Engineer: The target is a phosphopantetheine-binding protein from Micromonosporaceae: MSHWIESLFTGLLPEATIAAAVADYPAYRDVDLAELGLESLATMQIAIRMTELFNYEIDYEAFTIGALQTLGGIERQLGLALTEV

The starting nanobody, numbered sequentially along its chain, is: QVQLQESGGGLVQAGGSLRLSCKASGIILSNYILTWYRQAPGKERELVALIYRGGLVFTVDSVKGRFTISRDNVQNTVYLEMNNLKPEDTAVYYCNAERRSSGDGYWGQGTQVTVSS

Co-folded model of the target and the binder:
Amino acid sequence: MSHWIESLFTGLLPEATIAAAVADYPAYRDVDLAELGLESLATMQIAIRMTELFNYEIDYEAFTIGALQTLGGIERQLGLALTEV
Amino acid sequence: QVQLQESGGGLVQAGGSLRLSCKASGIILSNYILTWYRQAPGKERELVALIYRGGLVFTVDSVKGRFTISRDNVQNTVYLEMNNLKPEDTAVYYCNAERRSSGDGYWGQGTQVTVSS
């Protein structure tokens, strides 16, 4: 079973960074994804993957408040989508 | 021309210490995500430690508390300080410098670390 970080970030973050973030999530949770090596244009691709893989409905307010700038922000968005069932 | 050159490997008794160095030319290491990997014979290359531009570090559980990654920006060098070495740490150690997931990463040729019991 793939970790949600692996599912969303393969090809968009270095493999070592993905492994490290899974292994020590508290240290990585609030770090700006740009500092981890995420290109600025990859944010839309992350949102698309969230929709395709986790049945997430895109919230345009989330983009305007920067909720997808950190792993913690994305986890929160995914947790809301998963609990709506 | 970009070069990463590892040094500081060798043969050491279990419980001993080594400090690996990876000196760069042709790039400024402080602009890169810096990673140490190791590969034992017959095994896949595995992550050991990494350090980000902003100073965040990560070390895998099997070496946590024994190995420390650090960077010296004046010397343009990344280090791996290895203490309390065990025979299972025996491997070729590689440094890697990568700016993004763009595939423009650089690799050293590796340095052998052998830990005898």
């Amino acid at each position: 079973m793939s970790h949600w970080i692996e599912s969303l970030f393969t090809g968009l973050l270095p493999e070592a960074t993905i492994a490290a973030a899974v292994a020590d999530y508290p240290a990585y949770r609030d770090v700006d994804l740009a500092e981890l090596g995420l290109e600025s244009l990859a944010t839309m691709q992350i949102a698309i993957r969230m929709t395709e893989l986790f049945n997430y409905e895109i919230d345009y307010e989330a983009f305007t408040i920067g909720a997808l700038q950190t792993l913690g922000g994305i986890e929160r968005q995914l947790g809301l989508a998963l609990t709506e069932v | 021309q970009v070069q990463l050159q590892e040094s500081g490997g060798g043969l050491v008794q279990a419980g001993g210490s080594l400090r690996l160095s990876c000196k760069a030319s042709g790039i400024i290491l402080s602009n890169y995500i810096l990673t140490w990997y190791r590969q034992a014979p017959g095994k896949e290359r595995e992550l050991v430690a990494l350090i980000y531009r902003g100073g965040l570090v990560f070390t895998v559980d099997s070496v946590k508390g024994r190995f420390t990654i650090s960077r010296d920006n004046v010397q343009n060098t990344v280090y791996l300080e290895m203490n309390n070495l065990k025979p299972e740490d025996t491997a070729v150690y590689y440094c890697n410098a990568e700016r993004r997931s763009s595939g423009d990463g650089y690799w050293g040729q590796g340095t052998q670390v052998t830990v005898s019991s």

Analyst: Every structure and change in binding here is predicted, not measured.

Engineer: Can the R100S variant out-bind the starting nanobody?

Analyst: Yes, it is predicted to. In CDR3, arginine only packs against target E39, while serine also hydrogen-bonds to it. A short polar side chain may fit here better than a long charged one. This becomes the parent sequence.

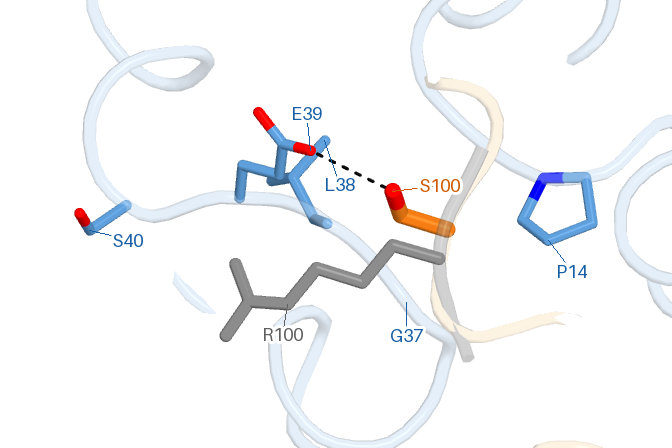
R100S near target P14, G37 and E39, with the old side chain gray, the new one orange and target residues blue. Throughout, dashed lines are the polar contacts of just the one model drawn; some don't hold up in repeat predictions, and the text doesn't count them.

Engineer: What's the binding verdict on Y52F?

Analyst: Unfavorable: much weaker predicted binding. In CDR2, Y52 hydrogen-bonds to target T17 and Y28 and packs against both and L36. Phenylalanine lacks only the hydroxyl, yet no reliable pose emerges, suggesting those bonds anchor the interface.

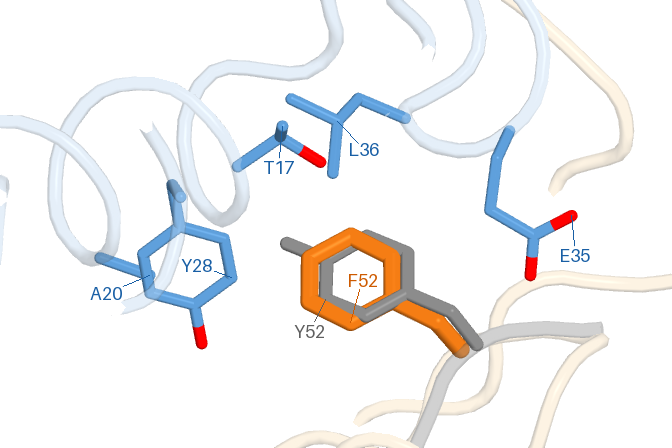
Y52F near target T17, Y28 and L36.

Engineer: Do R53W, L56Q and S101Y make the binder stick better?

Analyst: No, predicted binding is far worse. In the parent, R53 hydrogen-bonds to the target's A34 backbone, L56 rests on target Y28, and S101 hydrogen-bonds to the target backbone at G11 and L12. The variant has no dependable pose, so the blame cannot be divided.

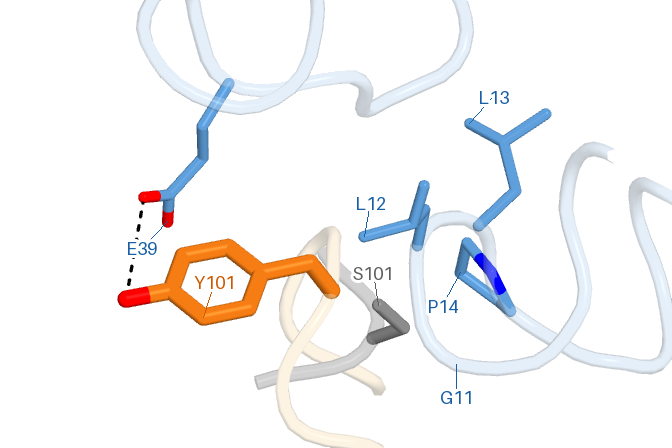
S101Y near target G11, L12, L13 and P14.

Engineer: Can L50V, R53S, R99K and S100A together beat the parent sequence?

Analyst: No, they roughly tie in the prediction, so the parent stays. V50 only grazes target A16, where leucine packs, and K99 loses a faint touch on target G37. The binder's hydrogen bonds from 53 and 100 go, while A100 packs against target G37 and E39. Those bonds may be dispensable, or the effects may cancel.

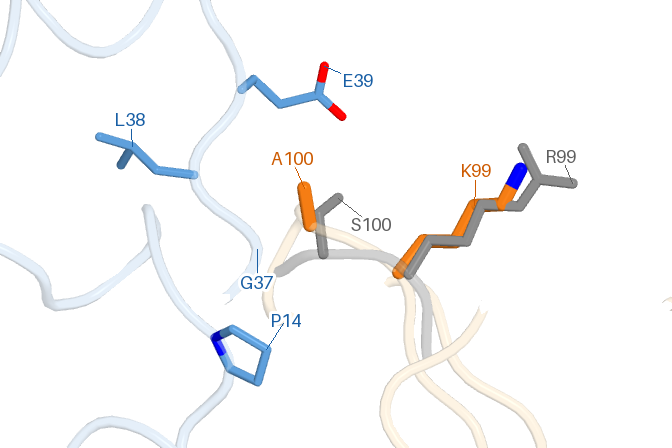
S100A and R99K near target G37 and E39.

Engineer: What's the verdict on S101W?

Analyst: Unfavorable: weaker computed binding. Tryptophan packs along the target loop from G11 to P14 but loses serine's backbone hydrogen bonds. Either that loss or the ring's bulk could be responsible.

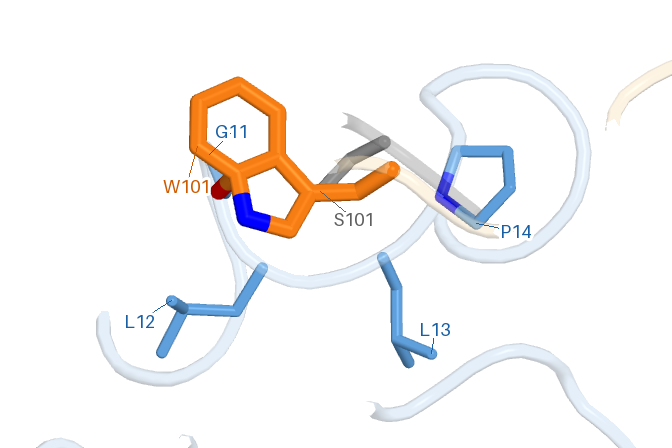
S101W near target G11, L12, L13 and P14.

Engineer: Do Y52T, L56V and R99V improve binding?

Analyst: No, the prediction is much worse, with no trustworthy pose. Threonine has a hydroxyl but probably lacks tyrosine's reach to target T17 and Y28. Valine also shortens the binder's other Y28 contact at 56, and R99 only brushes target G37, but none is isolated.

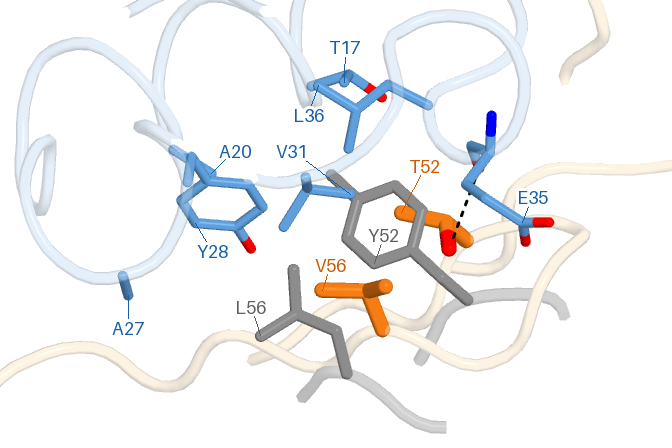
Y52T and L56V near target T17, Y28 and L36.

Engineer: Can a design with I33W, Y52E and S101R out-bind the parent?

Analyst: No, it is predicted to fall far short. E52 keeps tyrosine's partners, W33 in CDR1 gains hydrogen bonds to target T17 and the L36 backbone, and R101 trades its backbone bonds for a salt bridge with target E39. Binder R53 and S100 also lose their hydrogen bonds. The contacts don't explain so large a drop, though burying glutamate's charge could be costly.

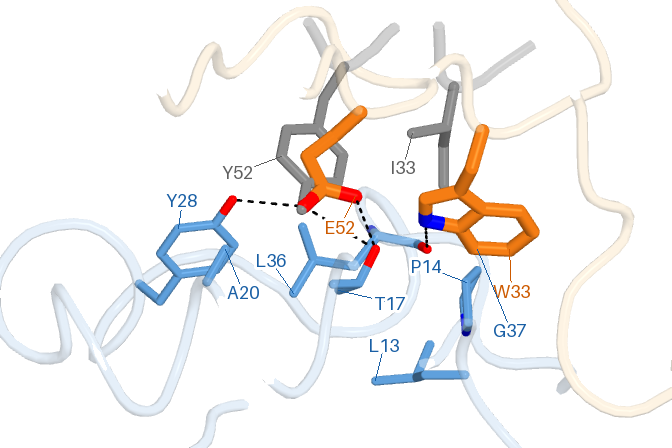
Y52E and I33W near target P14, T17, Y28 and L36.

Engineer: What's the verdict on F58L, S100K and S101F?

Analyst: Unfavorable: far weaker modelled binding and no convincing pose. The parent's F58 lies across target A20, A23, D24 and Y28, a patch leucine may cover poorly. Both CDR3 serines also give way to larger residues, so the cause is uncertain.

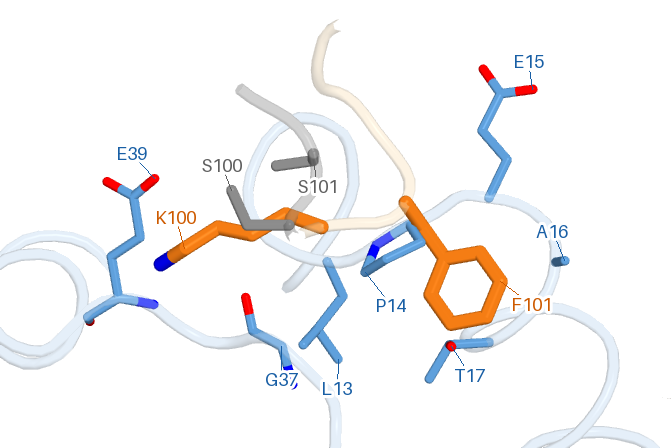
S101F and S100K, laid onto the earlier design's pose, near target P14, G37 and E39.

Engineer: Do Y52W, G54Y and S101I help it stick?

Analyst: No, predicted binding drops sharply, and the pose is unresolved. Tryptophan cannot reproduce tyrosine's hydroxyl, and isoleucine cannot make serine's side-chain hydrogen bonds. Binder G54, whose backbone bonds to target E35, also gains a ring. Any of these could contribute.

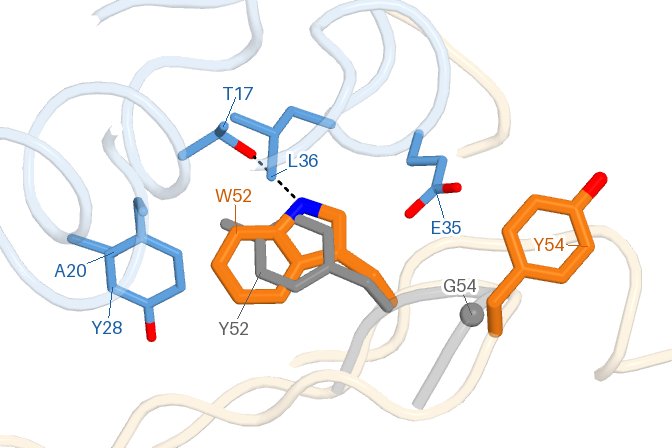
Y52W and G54Y near target T17, Y28 and E35.

Engineer: Can Y52T, G55K and L56F outdo the parent?

Analyst: No, they fall well short in the prediction, without a reliable pose. Binder G55 has no stable target contact to lose, but both 52 and 56 meet target Y28. Disturbing that shared site is a plausible cause.

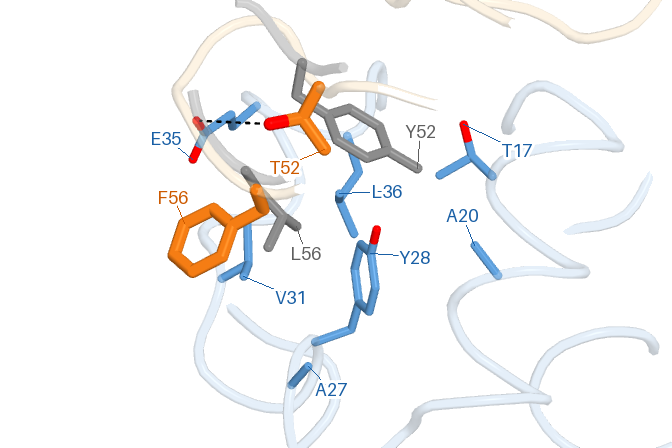
Y52T and L56F near target T17, Y28 and V31.

Engineer: What's the verdict on L50N?

Analyst: Unfavorable: much weaker predicted binding. Leucine in CDR2 packs against target A16, whereas asparagine merely skims A16, T17, A20 and Y28. Valine also loosens that contact, yet its design ties, so the likelier problem is a polar amide in a nonpolar spot.

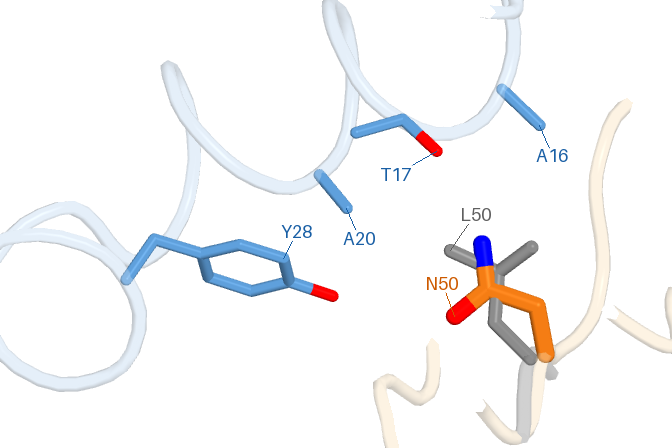
L50N near target A16, T17, A20 and Y28.

Engineer: Does S102G make it bind better?

Analyst: No, predicted binding stays about level. The binder loses the hydrogen bond from 102 to target E39, while its S100 gains packing on target G37. That bond seems to matter little, or is compensated.

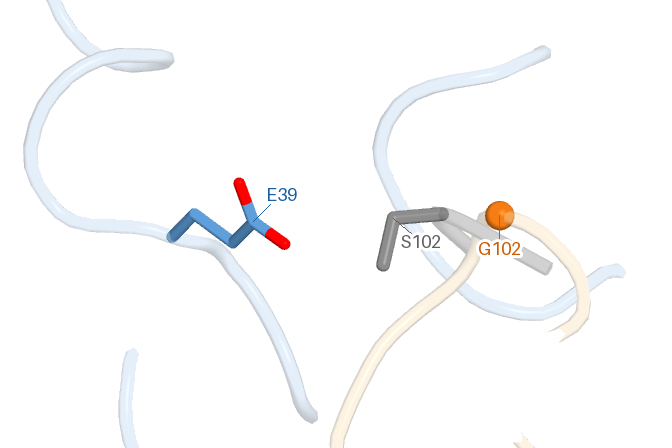
S102G near target E39.

Engineer: Can Y52V, L56V and E98I beat the parent?

Analyst: No, they are predicted to fall far short, with no credible pose. Binder E98 only grazes target P14. Losing Y52's hydrogen bonds and shortening L56 against target Y28 are likelier causes, though unseparated here.

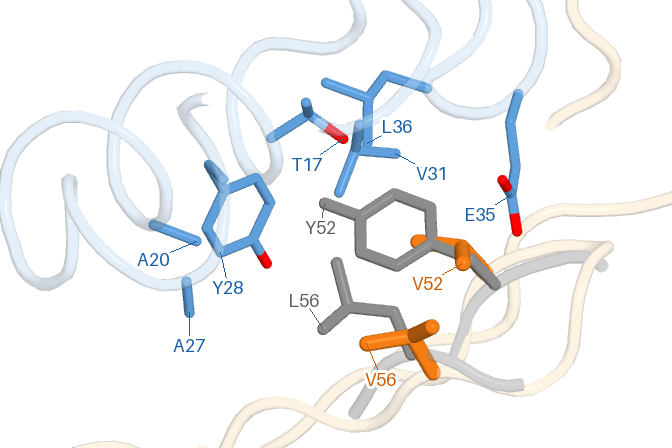
Y52V and L56V, laid onto the earlier design's pose, near target T17, Y28 and L36.

Engineer: What's the verdict on S102T?

Analyst: Indifferent: no real predicted change, so the parent stays. Threonine keeps the hydrogen bond to target E39 and adds packing there. As with glycine, a small change at this position seems tolerated.

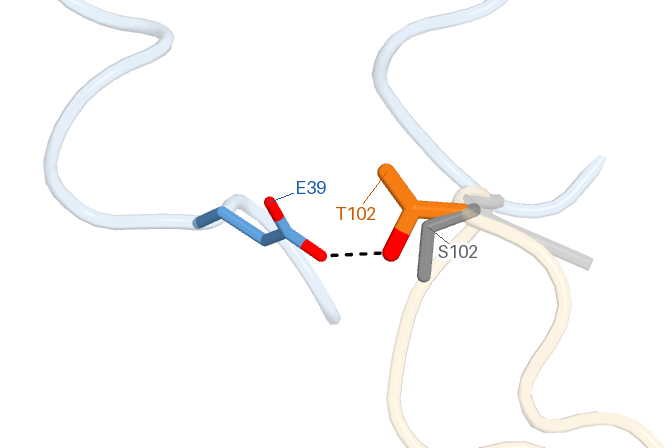
S102T near target E39.

Engineer: Do Y52W, G54L, G55D and S101N strengthen binding?

Analyst: No, computed binding is far worse, and no pose is dependable. The design removes Y52's hydroxyl, replaces two flexible CDR2 glycines, and alters the serine bonded to the target's G11 and L12 backbone. The tyrosine loss might suffice, judging by Y52F.

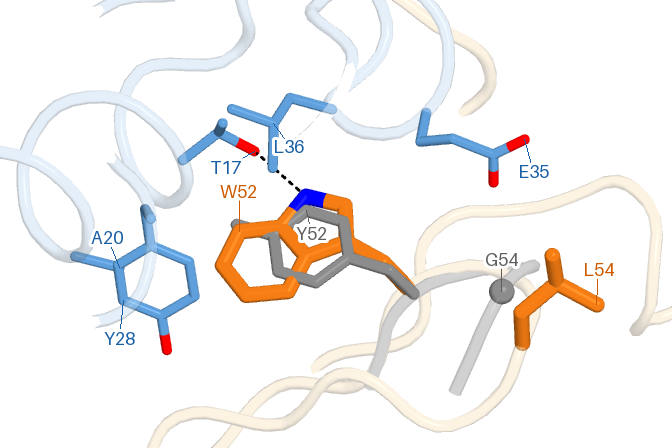
Y52W and G54L near target T17, Y28 and E35.

Engineer: Can the L56I variant out-bind the parent?

Analyst: No, it is predicted to fall far short. Leucine packs against target Y28, while isoleucine meets V31 instead. The two are the same size and similarly hydrophobic, so the branching position probably matters.

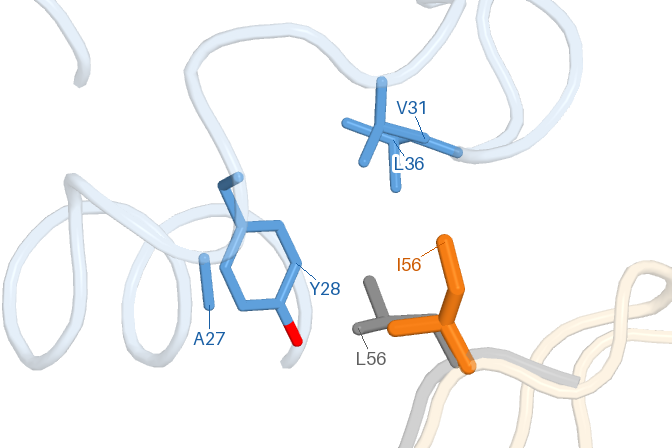
L56I near target Y28 and V31.

Engineer: What's the verdict on R99K, S101A, S102F and D104P?

Analyst: Favorable: stronger predicted binding, making this the parent sequence. A101 gives up serine's hydrogen bonds but still packs on target L12, L13 and P14. F102 swaps a hydrogen bond for packing on target L12 and E39. K99 still brushes target G37, and position 104 stays out of steady contact. Nonpolar coverage of L12 may help, though no substitution is isolated. It also suggests that tryptophan's trouble at 101 is bulk more than lost bonds.

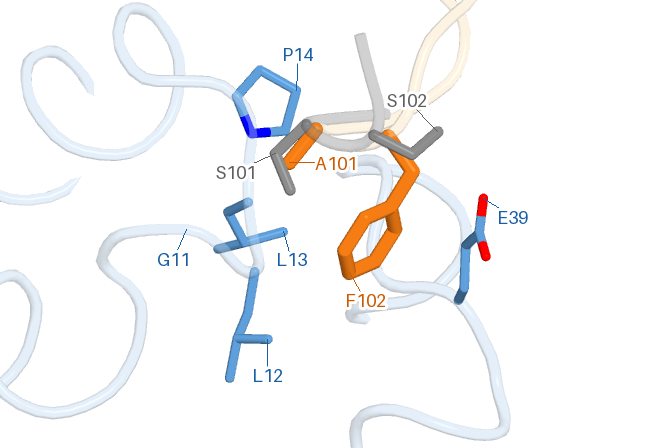
S101A and S102F near target L12, L13, P14 and E39.

Engineer: Do L34T, L50I and G54R make the binder stick better?

Analyst: Yes, predicted binding improves, and all three are kept. Binder position 34 has no steady target contact either way, and I50 preserves the packing on target A16. Where glycine only grazes target E35 in this parent, R54 packs on it and bonds through its backbone. Neighboring binder R53 gains hydrogen bonds and packing there too. Arginines plausibly suit this acidic spot, but the credit belongs to the group.

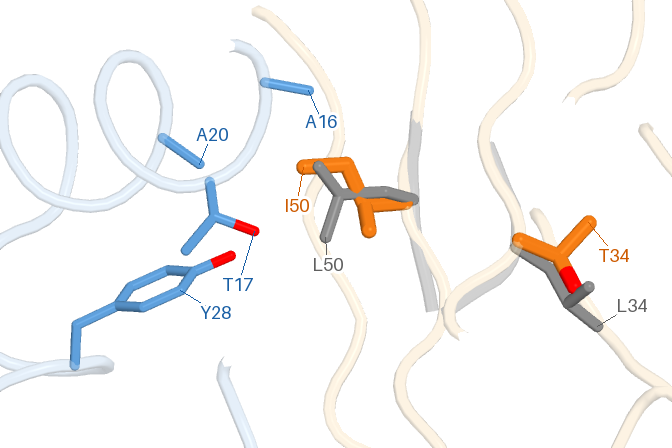
L50I and L34T near target A16, T17, A20 and Y28.

Engineer: Which design is best overall?

Analyst: That last one, with a confident modelled interface and far stronger predicted binding than the start: QVQLQESGGGLVQAGGSLRLSCKASGIILSNYITTWYRQAPGKERELVAIIYRRGLVFTVDSVKGRFTISRDNVQNTVYLEMNNLKPEDTAVYYCNAEKSAFGPGYWGQGTQVTVSS

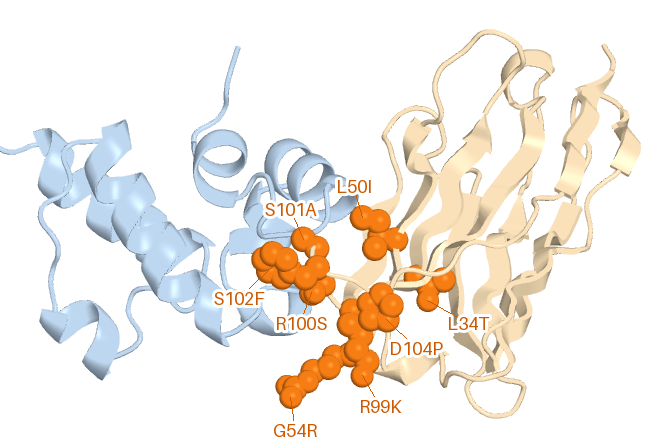
The whole final complex, with the target pale blue, the binder pale orange and side chains that differ from the start as orange spheres.

Engineer: What does this target want from a binder?

Analyst: The predictions favor a CDR2 core around target Y28: tyrosine at 52, hydrogen-bonding to T17 and Y28, and leucine at 56. Phenylalanine at 58 covers the adjoining target helix, though it is never changed alone. Target A16 suits aliphatic side chains, supplied by binder I50 and framework L47.

Around that core, the best design has arginines at 53 and 54 against target E35, with R53 forming a salt bridge. Its CDR3 places serine at 100 by target E39, a small alanine at 101 against target L12 to P14, and phenylalanine at 102 over target L12. Of these, only S100 shows a predicted gain on its own.

The predictions argue against replacing Y52, even with phenylalanine, and against isoleucine at 56, a polar amide at 50 or a bulky ring at 101.